# Nanobody substitutions against a DksA/TraR zinc finger protein

The target is a zinc finger DksA/TraR C4-type domain-containing protein from Burkholderiales.

Target sequence: MRSLLRHRLDDLERRLLDMSQTIDVLLRESAGDSASGWTARDSVPRSRTVETALSEVRTALARFEDGSYGLCGTCGAPIEPERLASRPQVLRCRFCEQQG

Starting nanobody (VHH), numbered sequentially like the target: QVQLQESGGGLVQAGGSLRLSCAASGSISDISFMGWYRQAPGKQREFVAISDDDGSIYAGSVKGRFTISRDNAKNTVYLQMNSLEPEDTAVYYCNVKTLEGDYWGQGTQVTVSA

This is the structural model for those sequences.
Amino acid sequence: MRSLLRHRLDDLERRLLDMSQTIDVLLRESAGDSASGWTARDSVPRSRTVETALSEVRTALARFEDGSYGLCGTCGAPIEPERLASRPQVLRCRFCEQQG
Amino acid sequence: QVQLQESGGGLVQAGGSLRLSCAASGSISDISFMGWYRQAPGKQREFVAISDDDGSIYAGSVKGRFTISRDNAKNTVYLQMNSLEPEDTAVYYCNVKTLEGDYWGQGTQVTVSA
């Protein structure tokens, strides 16, 4: 189970990086301005949505390295198994996520 | 597994407006970009506009004239095309980019007469 979740996270990171590169190509080939909500970083505009998702995945991967994967980042309780099964990158339990 | 339904194409005089719609059904991941490409006869397909939840990108040739928008509740992307020119004549294709792959509509013809 946990090694399957690790592999899913690795694959998700790769897909998010590929998507980010696709958007970068479109931005470089366009003659127009970026829309609001997308940011430039090191002269390469990026989607905030993709950047946030990538950060979430990388944090989950880091938790595999330090042994804390599956624990809520806010309260320390185990994250619901069904949440991890559907979204292995989730970092907080349902309770803490609802608190905002 | 994503199905795309395009509508709104047609014939319009130069200076006129059209609004294209594309409804997506099936499984769409939380991360997706919905947009439009177009292909004129004898030319390569070219990018028109793309959007996610945060923003949008436009090709330089349509900037200021075209506006892309999304209705996430309906999984629908729209392209409002104003100040149309004969050079905008093309088949317009809906495109949805997801983490699982790219999906394309069948295309809708837009014809702008002088």

All structures and binding effects here are inferred by computation rather than observed in experiments.

## 1. S56->G and L99->I

With S56->G and L99->I, predicted binding holds steady versus the running best, here the starting nanobody. In CDR3, L99 lies against target R15, L16 and M19. Isoleucine keeps L16 and M19, reaches L12 and hydrogen-bonds to R15 through its backbone. In CDR2, S56 only grazes target W38, so glycine has little contact to lose. Neither substitution is kept.

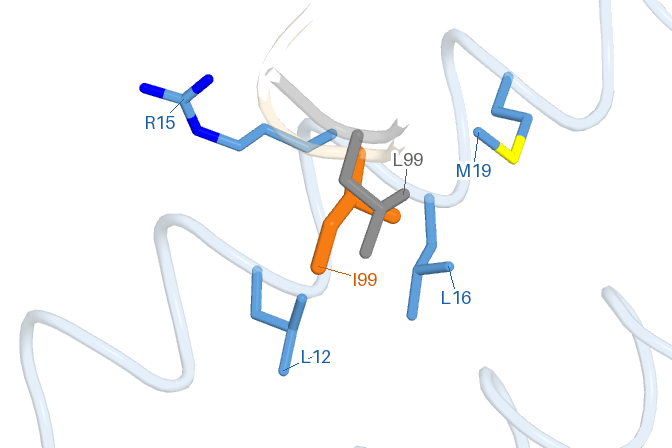
L99->I beside target L12, R15, L16 and M19, with the old side chain in gray, the new one in orange and target residues in blue. In every panel, a dashed line is a polar contact in that particular model; the text goes by what most predictions agree on, which may be fewer bonds.

## 2. F33->A

Predicted binding after F33->A is sharply reduced. This CDR1 phenylalanine sits among target M19, I23, W38, S47 and V50, and the alanine variant cannot be placed on the target with confidence. The ring probably fills a largely hydrophobic space that a methyl group leaves empty. F33 stays.

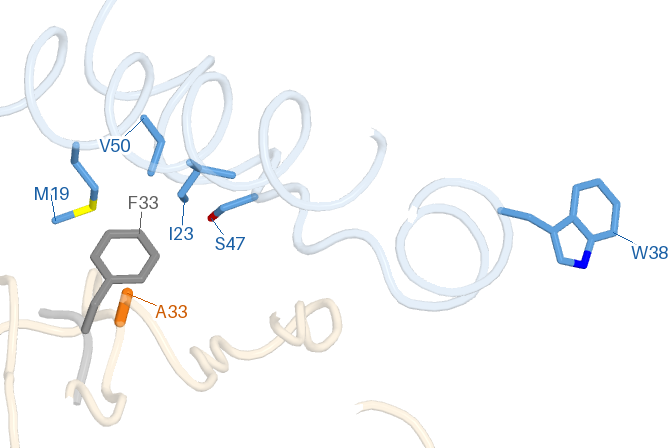
F33->A with target M19, I23, W38, S47 and V50.

## 3. L99->D

L99->D matches the running best in predicted binding. Aspartate gives up target M19 but touches L12 and L16 and makes a backbone hydrogen bond to R15. The pose shifts, bringing binder I50 against target I23 and breaking binder D54's hydrogen bonds to target T49. Tolerance of a charge suggests that position 99 is not tightly buried. Leucine is retained.

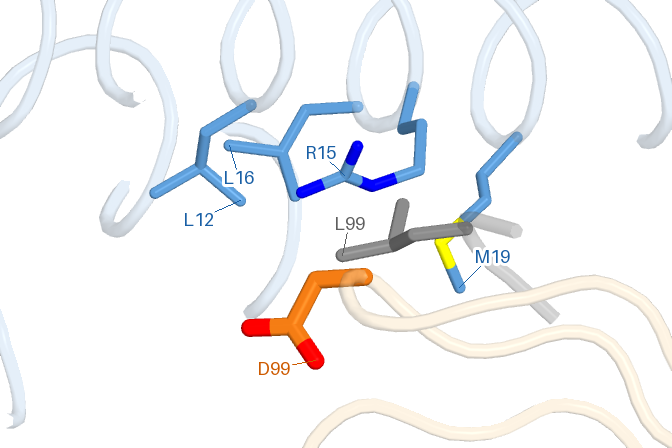
L99->D with target L12, R15, L16 and M19.

## 4. T98->A and L99->G

Grafting T98->A and L99->G onto the running best loosens its predicted grip. Binder T98 only brushes target M19, while L99 covers R15, L16 and M19; the variant has no reliable pose. Lost side-chain surface or a more flexible CDR3 could be responsible, but the two effects cannot be separated. Both substitutions are dropped.

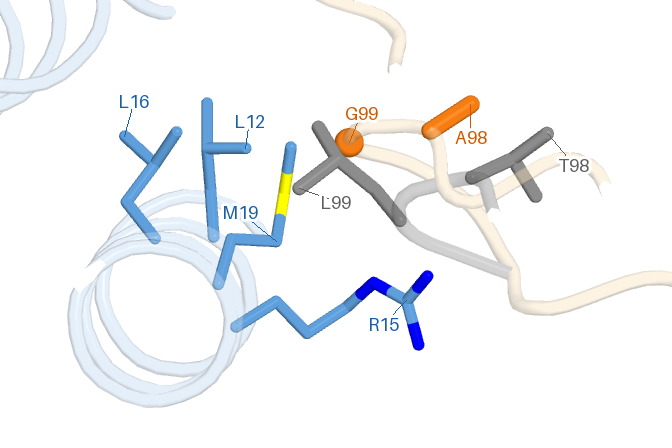
T98->A and L99->G near target L12, R15, L16 and M19.

## 5. T98->W and L99->Y

Together, T98->W and L99->Y are predicted to make the nanobody bind far worse. Two aromatic rings replace smaller side chains beside the target helix carrying R15 and M19, and the placement becomes uncertain. Crowding is plausible, though neither ring can be blamed individually. The pair is discarded.

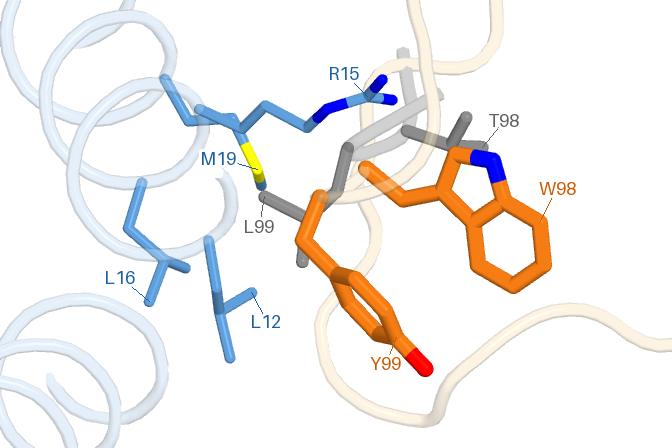
T98->W and L99->Y near target L12, R15, L16 and M19.

## 6. Y58->A

With Y58->A, computed binding stays level with the running best. Tyrosine and alanine alike make only marginal contact with target S30, so this CDR2 ring appears dispensable. Nearby, binder S56 gains a backbone hydrogen bond with target S36, and binder I57 reaches target I23, without net benefit. Y58 remains.

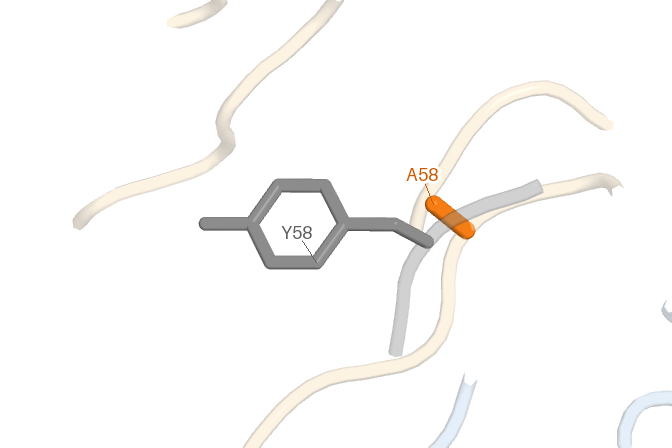
Y58->A, with no target residue close enough to be drawn.

## 7. K97->P

Predicted binding after K97->P falls steeply. The lysine, at the base of CDR3, rests against target T22, and no trustworthy pose emerges with proline. Proline removes the long side chain and a backbone NH while restricting the backbone, so it may distort the loop as well as lose the contact. K97 stays.

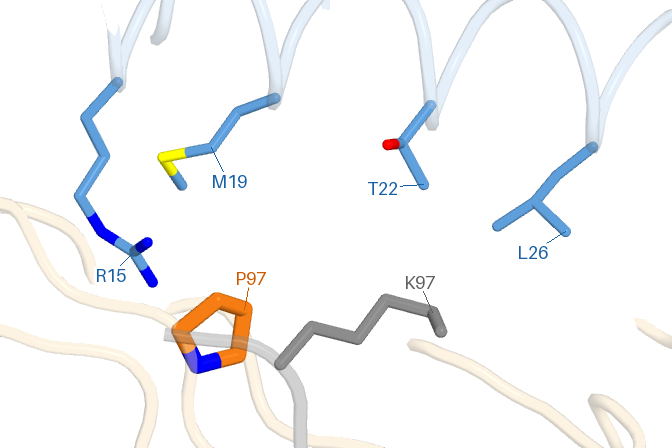
K97->P with target R15, M19, T22 and L26.

## 8. I57->V

I57->V performs on a par with the running best in the prediction. The shorter CDR2 side chain preserves isoleucine's contacts with target L27 and W38 and adds S34 and A35. Either branched hydrophobic residue seems to suit this patch. Isoleucine is retained.

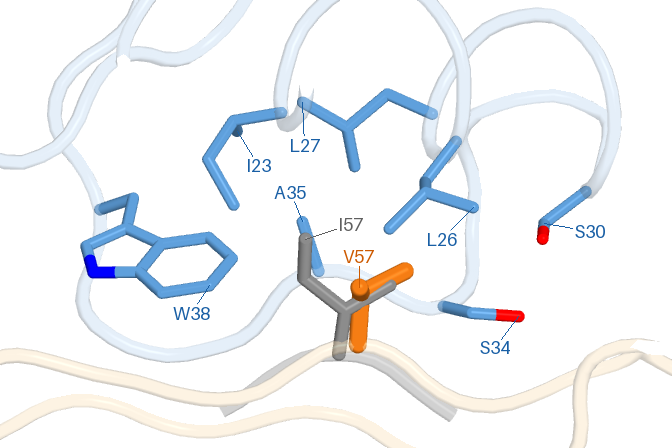
I57->V with target I23, L26, L27, S30, S34, A35 and W38.

## 9. E100->W

Grafting E100->W onto the running best improves its predicted grip. The CDR3 glutamate hardly reaches target R15, despite their opposite charges, whereas tryptophan lies against it. A broad indole ring can cover arginine's aliphatic stem or stack with its guanidinium group, which may explain the gain. This variant becomes the running best.

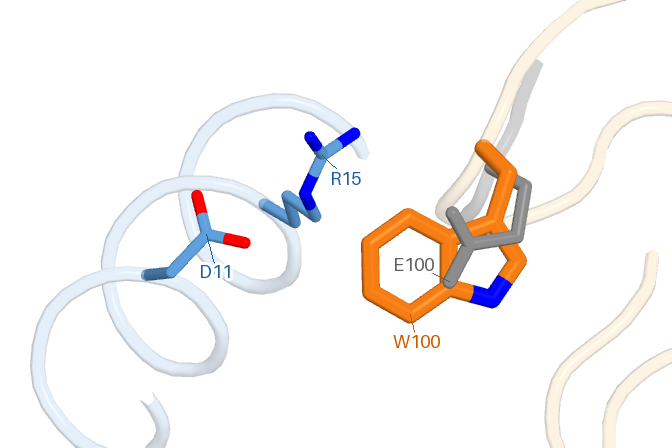
E100->W with target D11 and R15.

## 10. D52->Y

D52->Y is predicted to make the nanobody bind better. The CDR2 aspartate hydrogen-bonds to target W38 and S47. Tyrosine instead contacts I23, P45 and S47 and hydrogen-bonds to the P45 backbone, its ring plausibly bridging the target's helix and loop.

The pose also shifts. Binder D53 gains a hydrogen bond to target S47, binder D54 loses its bonds to target T49, and binder I31 moves from target M19 to T49. The benefit may partly reflect this rearrangement. Y52 is carried forward alongside W100.

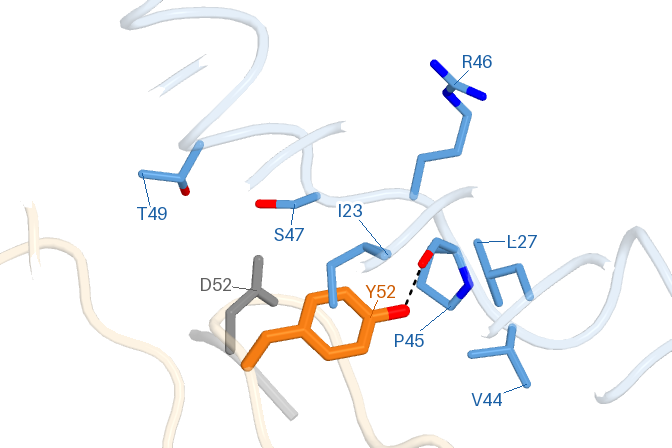
D52->Y with target I23, L27, V44, P45, R46, S47 and T49.

## 11. I31->P and L99->M

With I31->P and L99->M, predicted binding improves over the running best. In CDR1, isoleucine touches only target T49, while proline nestles among M19, T49, V50 and A53. Its compact ring may both fit this mostly nonpolar site and stiffen the loop.

Methionine keeps the contacts that L99 now has with target L12 and L16 and adds a backbone hydrogen bond to R15. Binder W100 gains target L12, while binder D54 leaves target P45 and R48. The gain belongs to the pair, and both substitutions join the running best.

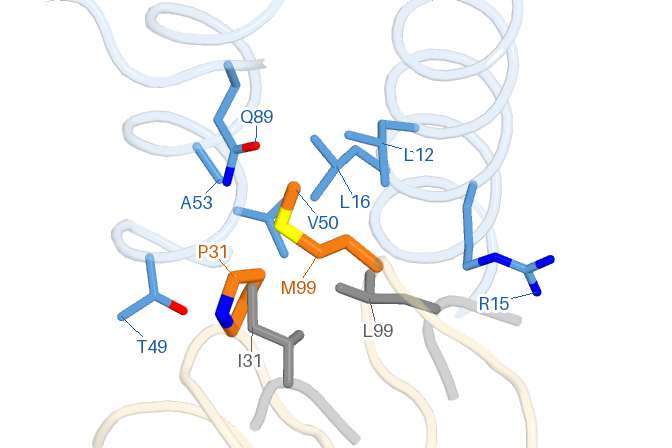
I31->P and L99->M with target L12, R15, L16, T49, V50, A53 and Q89.

## 12. D53->N

Predicted binding after D53->N is reduced. This CDR2 aspartate hydrogen-bonds to target S47 and T49 and to the backbone of R48 and T49. Asparagine merely touches T49, and binder D54 picks up bonds to S47 and the R48 backbone without making good the loss. A carboxylate, with two charged acceptor oxygens, probably suits this cluster of donors better than an amide. D53 stays.

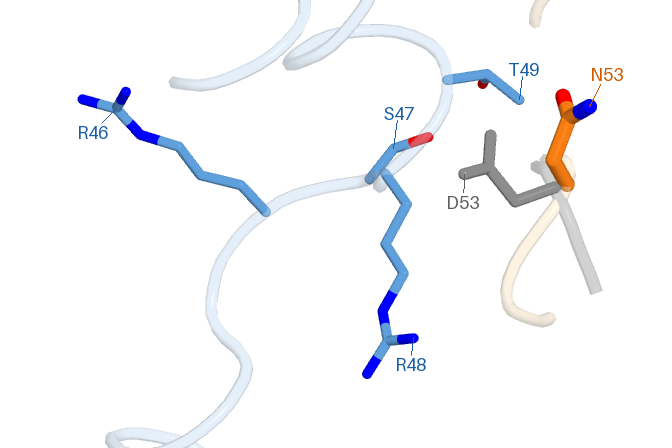
D53->N with target R46, S47, R48 and T49.

## 13. Y52->L

Y52->L underperforms the running best in computed binding. Tyrosine at this stage spans target I23 and S47, but leucine holds only I23. Hydrophobicity alone appears insufficient, and the ring's reach toward the target loop probably matters. Y52 is retained.

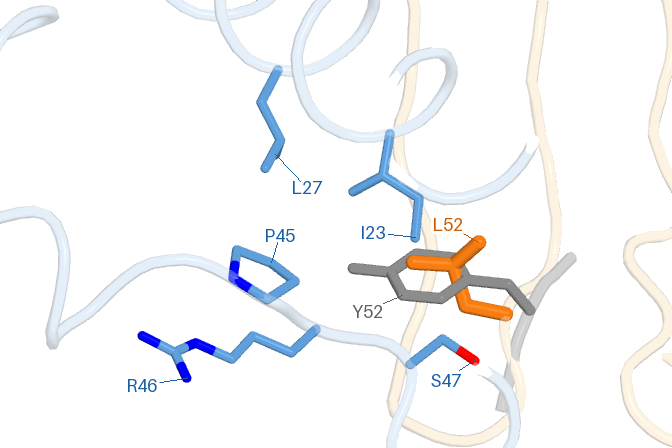
Y52->L with target I23, L27, P45, R46 and S47.

## 14. M99->L and W100->R

Grafting M99->L and W100->R onto the running best weakens its predicted grip. Leucine reproduces methionine's contacts with target L12, R15 and L16. Arginine loses tryptophan's contact with target L12 and sits at the fringe of the like-charged R15. Position 100 is therefore the likelier cause, although the pair does not isolate it. Neither substitution is kept.

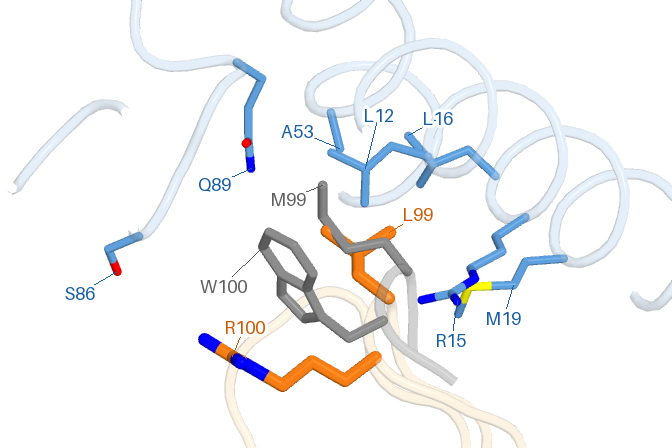
M99->L and W100->R with target L12, R15, L16, M19, A53, S86 and Q89.

## 15. I50->F and D53->S

I50->F and D53->S together are expected to make the nanobody bind worse. In CDR2, phenylalanine meets target L26 just as isoleucine does. Serine preserves hydrogen bonds to target S47 and T49 but lacks aspartate's bonds to the R48 and T49 backbone. That loss echoes the asparagine variant, though the larger residue at position 50 may also contribute. Both are dropped.

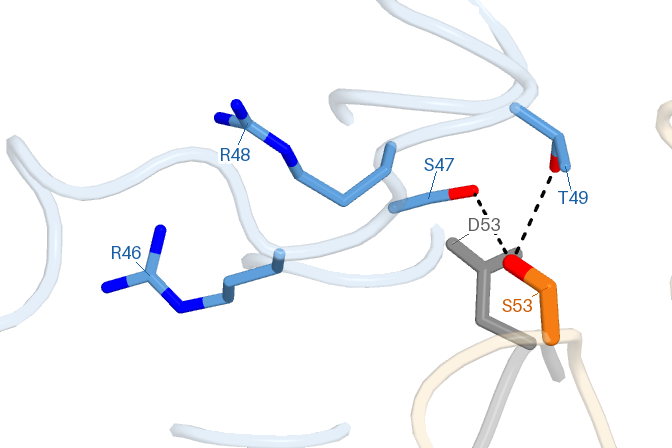
D53->S with target R46, S47, R48 and T49.

## 16. T98->V

With T98->V, modelled binding holds steady versus the running best. Threonine only skims target R15 and M19. In the valine variant, the backbones of binder V98 and G101 hydrogen-bond to R15, while binder W100 loses target L12. The similar outcome suggests that threonine's shape matters more than its hydroxyl. T98 remains.

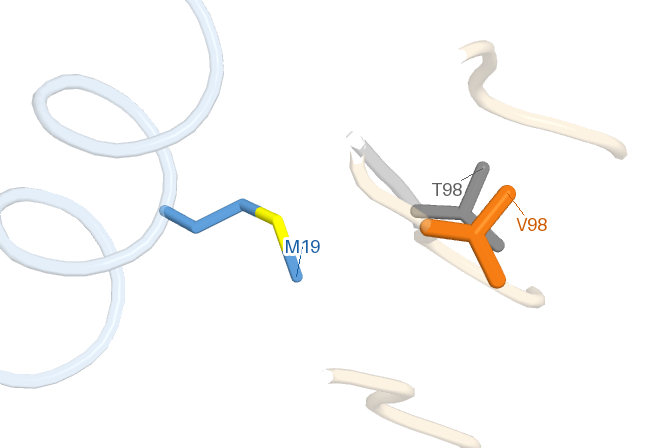
T98->V beside target M19.

## 17. T98->K

Predicted binding after T98->K is greatly reduced. Lysine makes only a glancing contact with target M19, while binder P31 loses M19 and binder W100 loses target L12. These changes hardly explain so large a drop. A long, positive side chain near target R15 may be unfavorable, or losing the branched threonine may unsettle CDR3. The substitution is discarded.

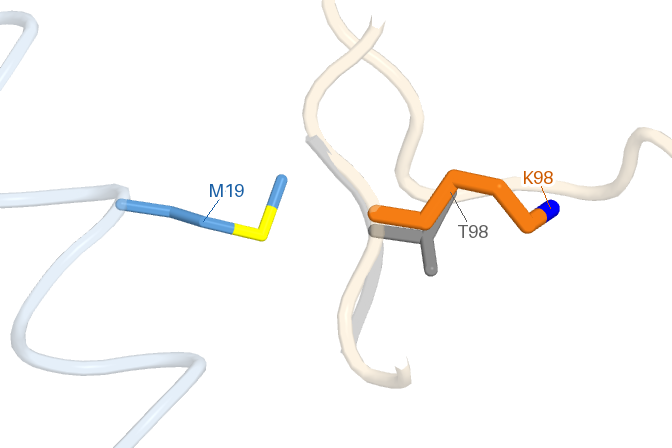
T98->K beside target M19.

## 18. G101->W

G101->W matches the running best in predicted binding. Like the glycine it replaces, this CDR3 tryptophan stays at the margin of target R15. The added bulk seems to be tolerated because it lies outside the interface, where it also contributes nothing. G101 is retained.

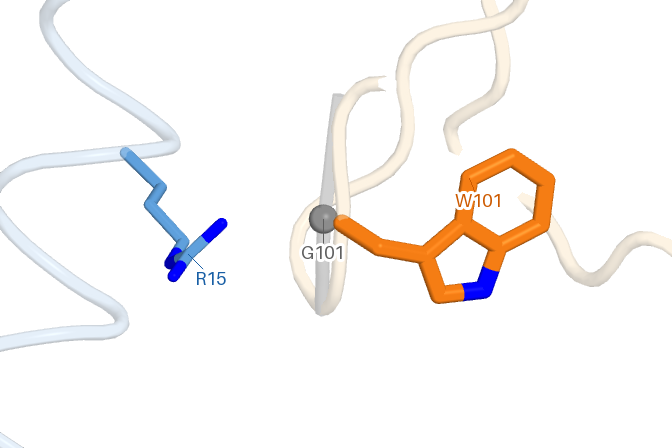
G101->W beside target R15.

## 19. P31->W

Grafting P31->W onto the running best loosens its predicted grip. Tryptophan keeps target M19, T49 and V50 but exchanges A53 for L16, which binder M99 no longer touches. New backbone hydrogen bonds from binder Y58 to target S30, and from binder T98 and G101 to target R15, do not compensate. The large ring may intrude on space that CDR3 uses. P31 stays.

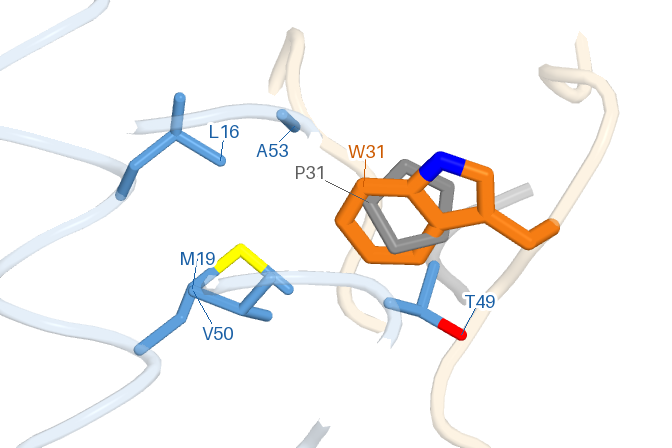
P31->W with target L16, M19, T49, V50 and A53, the old binder laid onto the new pose.

## Best design and what the predictions favor

The best design is variant 11, which carries I31->P, D52->Y, L99->M and E100->W. It is predicted to bind far better than the starting nanobody, with a confidently modelled interface.

Final sequence: QVQLQESGGGLVQAGGSLRLSCAASGSISDPSFMGWYRQAPGKQREFVAISYDDGSIYAGSVKGRFTISRDNAKNTVYLQMNSLEPEDTAVYYCNVKTMWGDYWGQGTQVTVSA

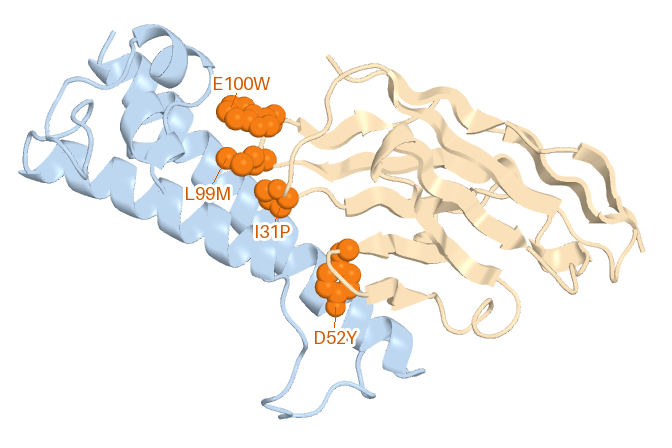
The whole final complex, with the target in pale blue, the binder in pale orange and side chains that differ from the start as orange spheres.

The predictions favor nonpolar coverage of the target's helical surface. Binder F33 supplies an aromatic ring among target M19, I23 and V50, with compact P31 beside it reaching T49 and A53. Binder F47, from the framework, and I50 cover target L26, while a branched hydrophobic residue at binder position 57 covers I23, L26 and L27.

Around target S47, R48 and T49, the favored chemistry is more specific: a tyrosine at binder position 52 to span from target I23 to S47, and an aspartate at 53 to accept side-chain and backbone hydrogen bonds.

Near target L12, R15 and L16, the predictions favor tryptophan at binder position 100 and a small branched residue at 98. Position 99 accepts several medium-sized side chains, and substitutions at 58 and 101 make little difference.

The computed results argue against stripping the ring from binder position 33 or 52, neutralizing D53, and placing tryptophan at 31, proline at 97 or lysine at 98. They also disfavor shrinking or enlarging positions 98 and 99 together and, less certainly, arginine at 100.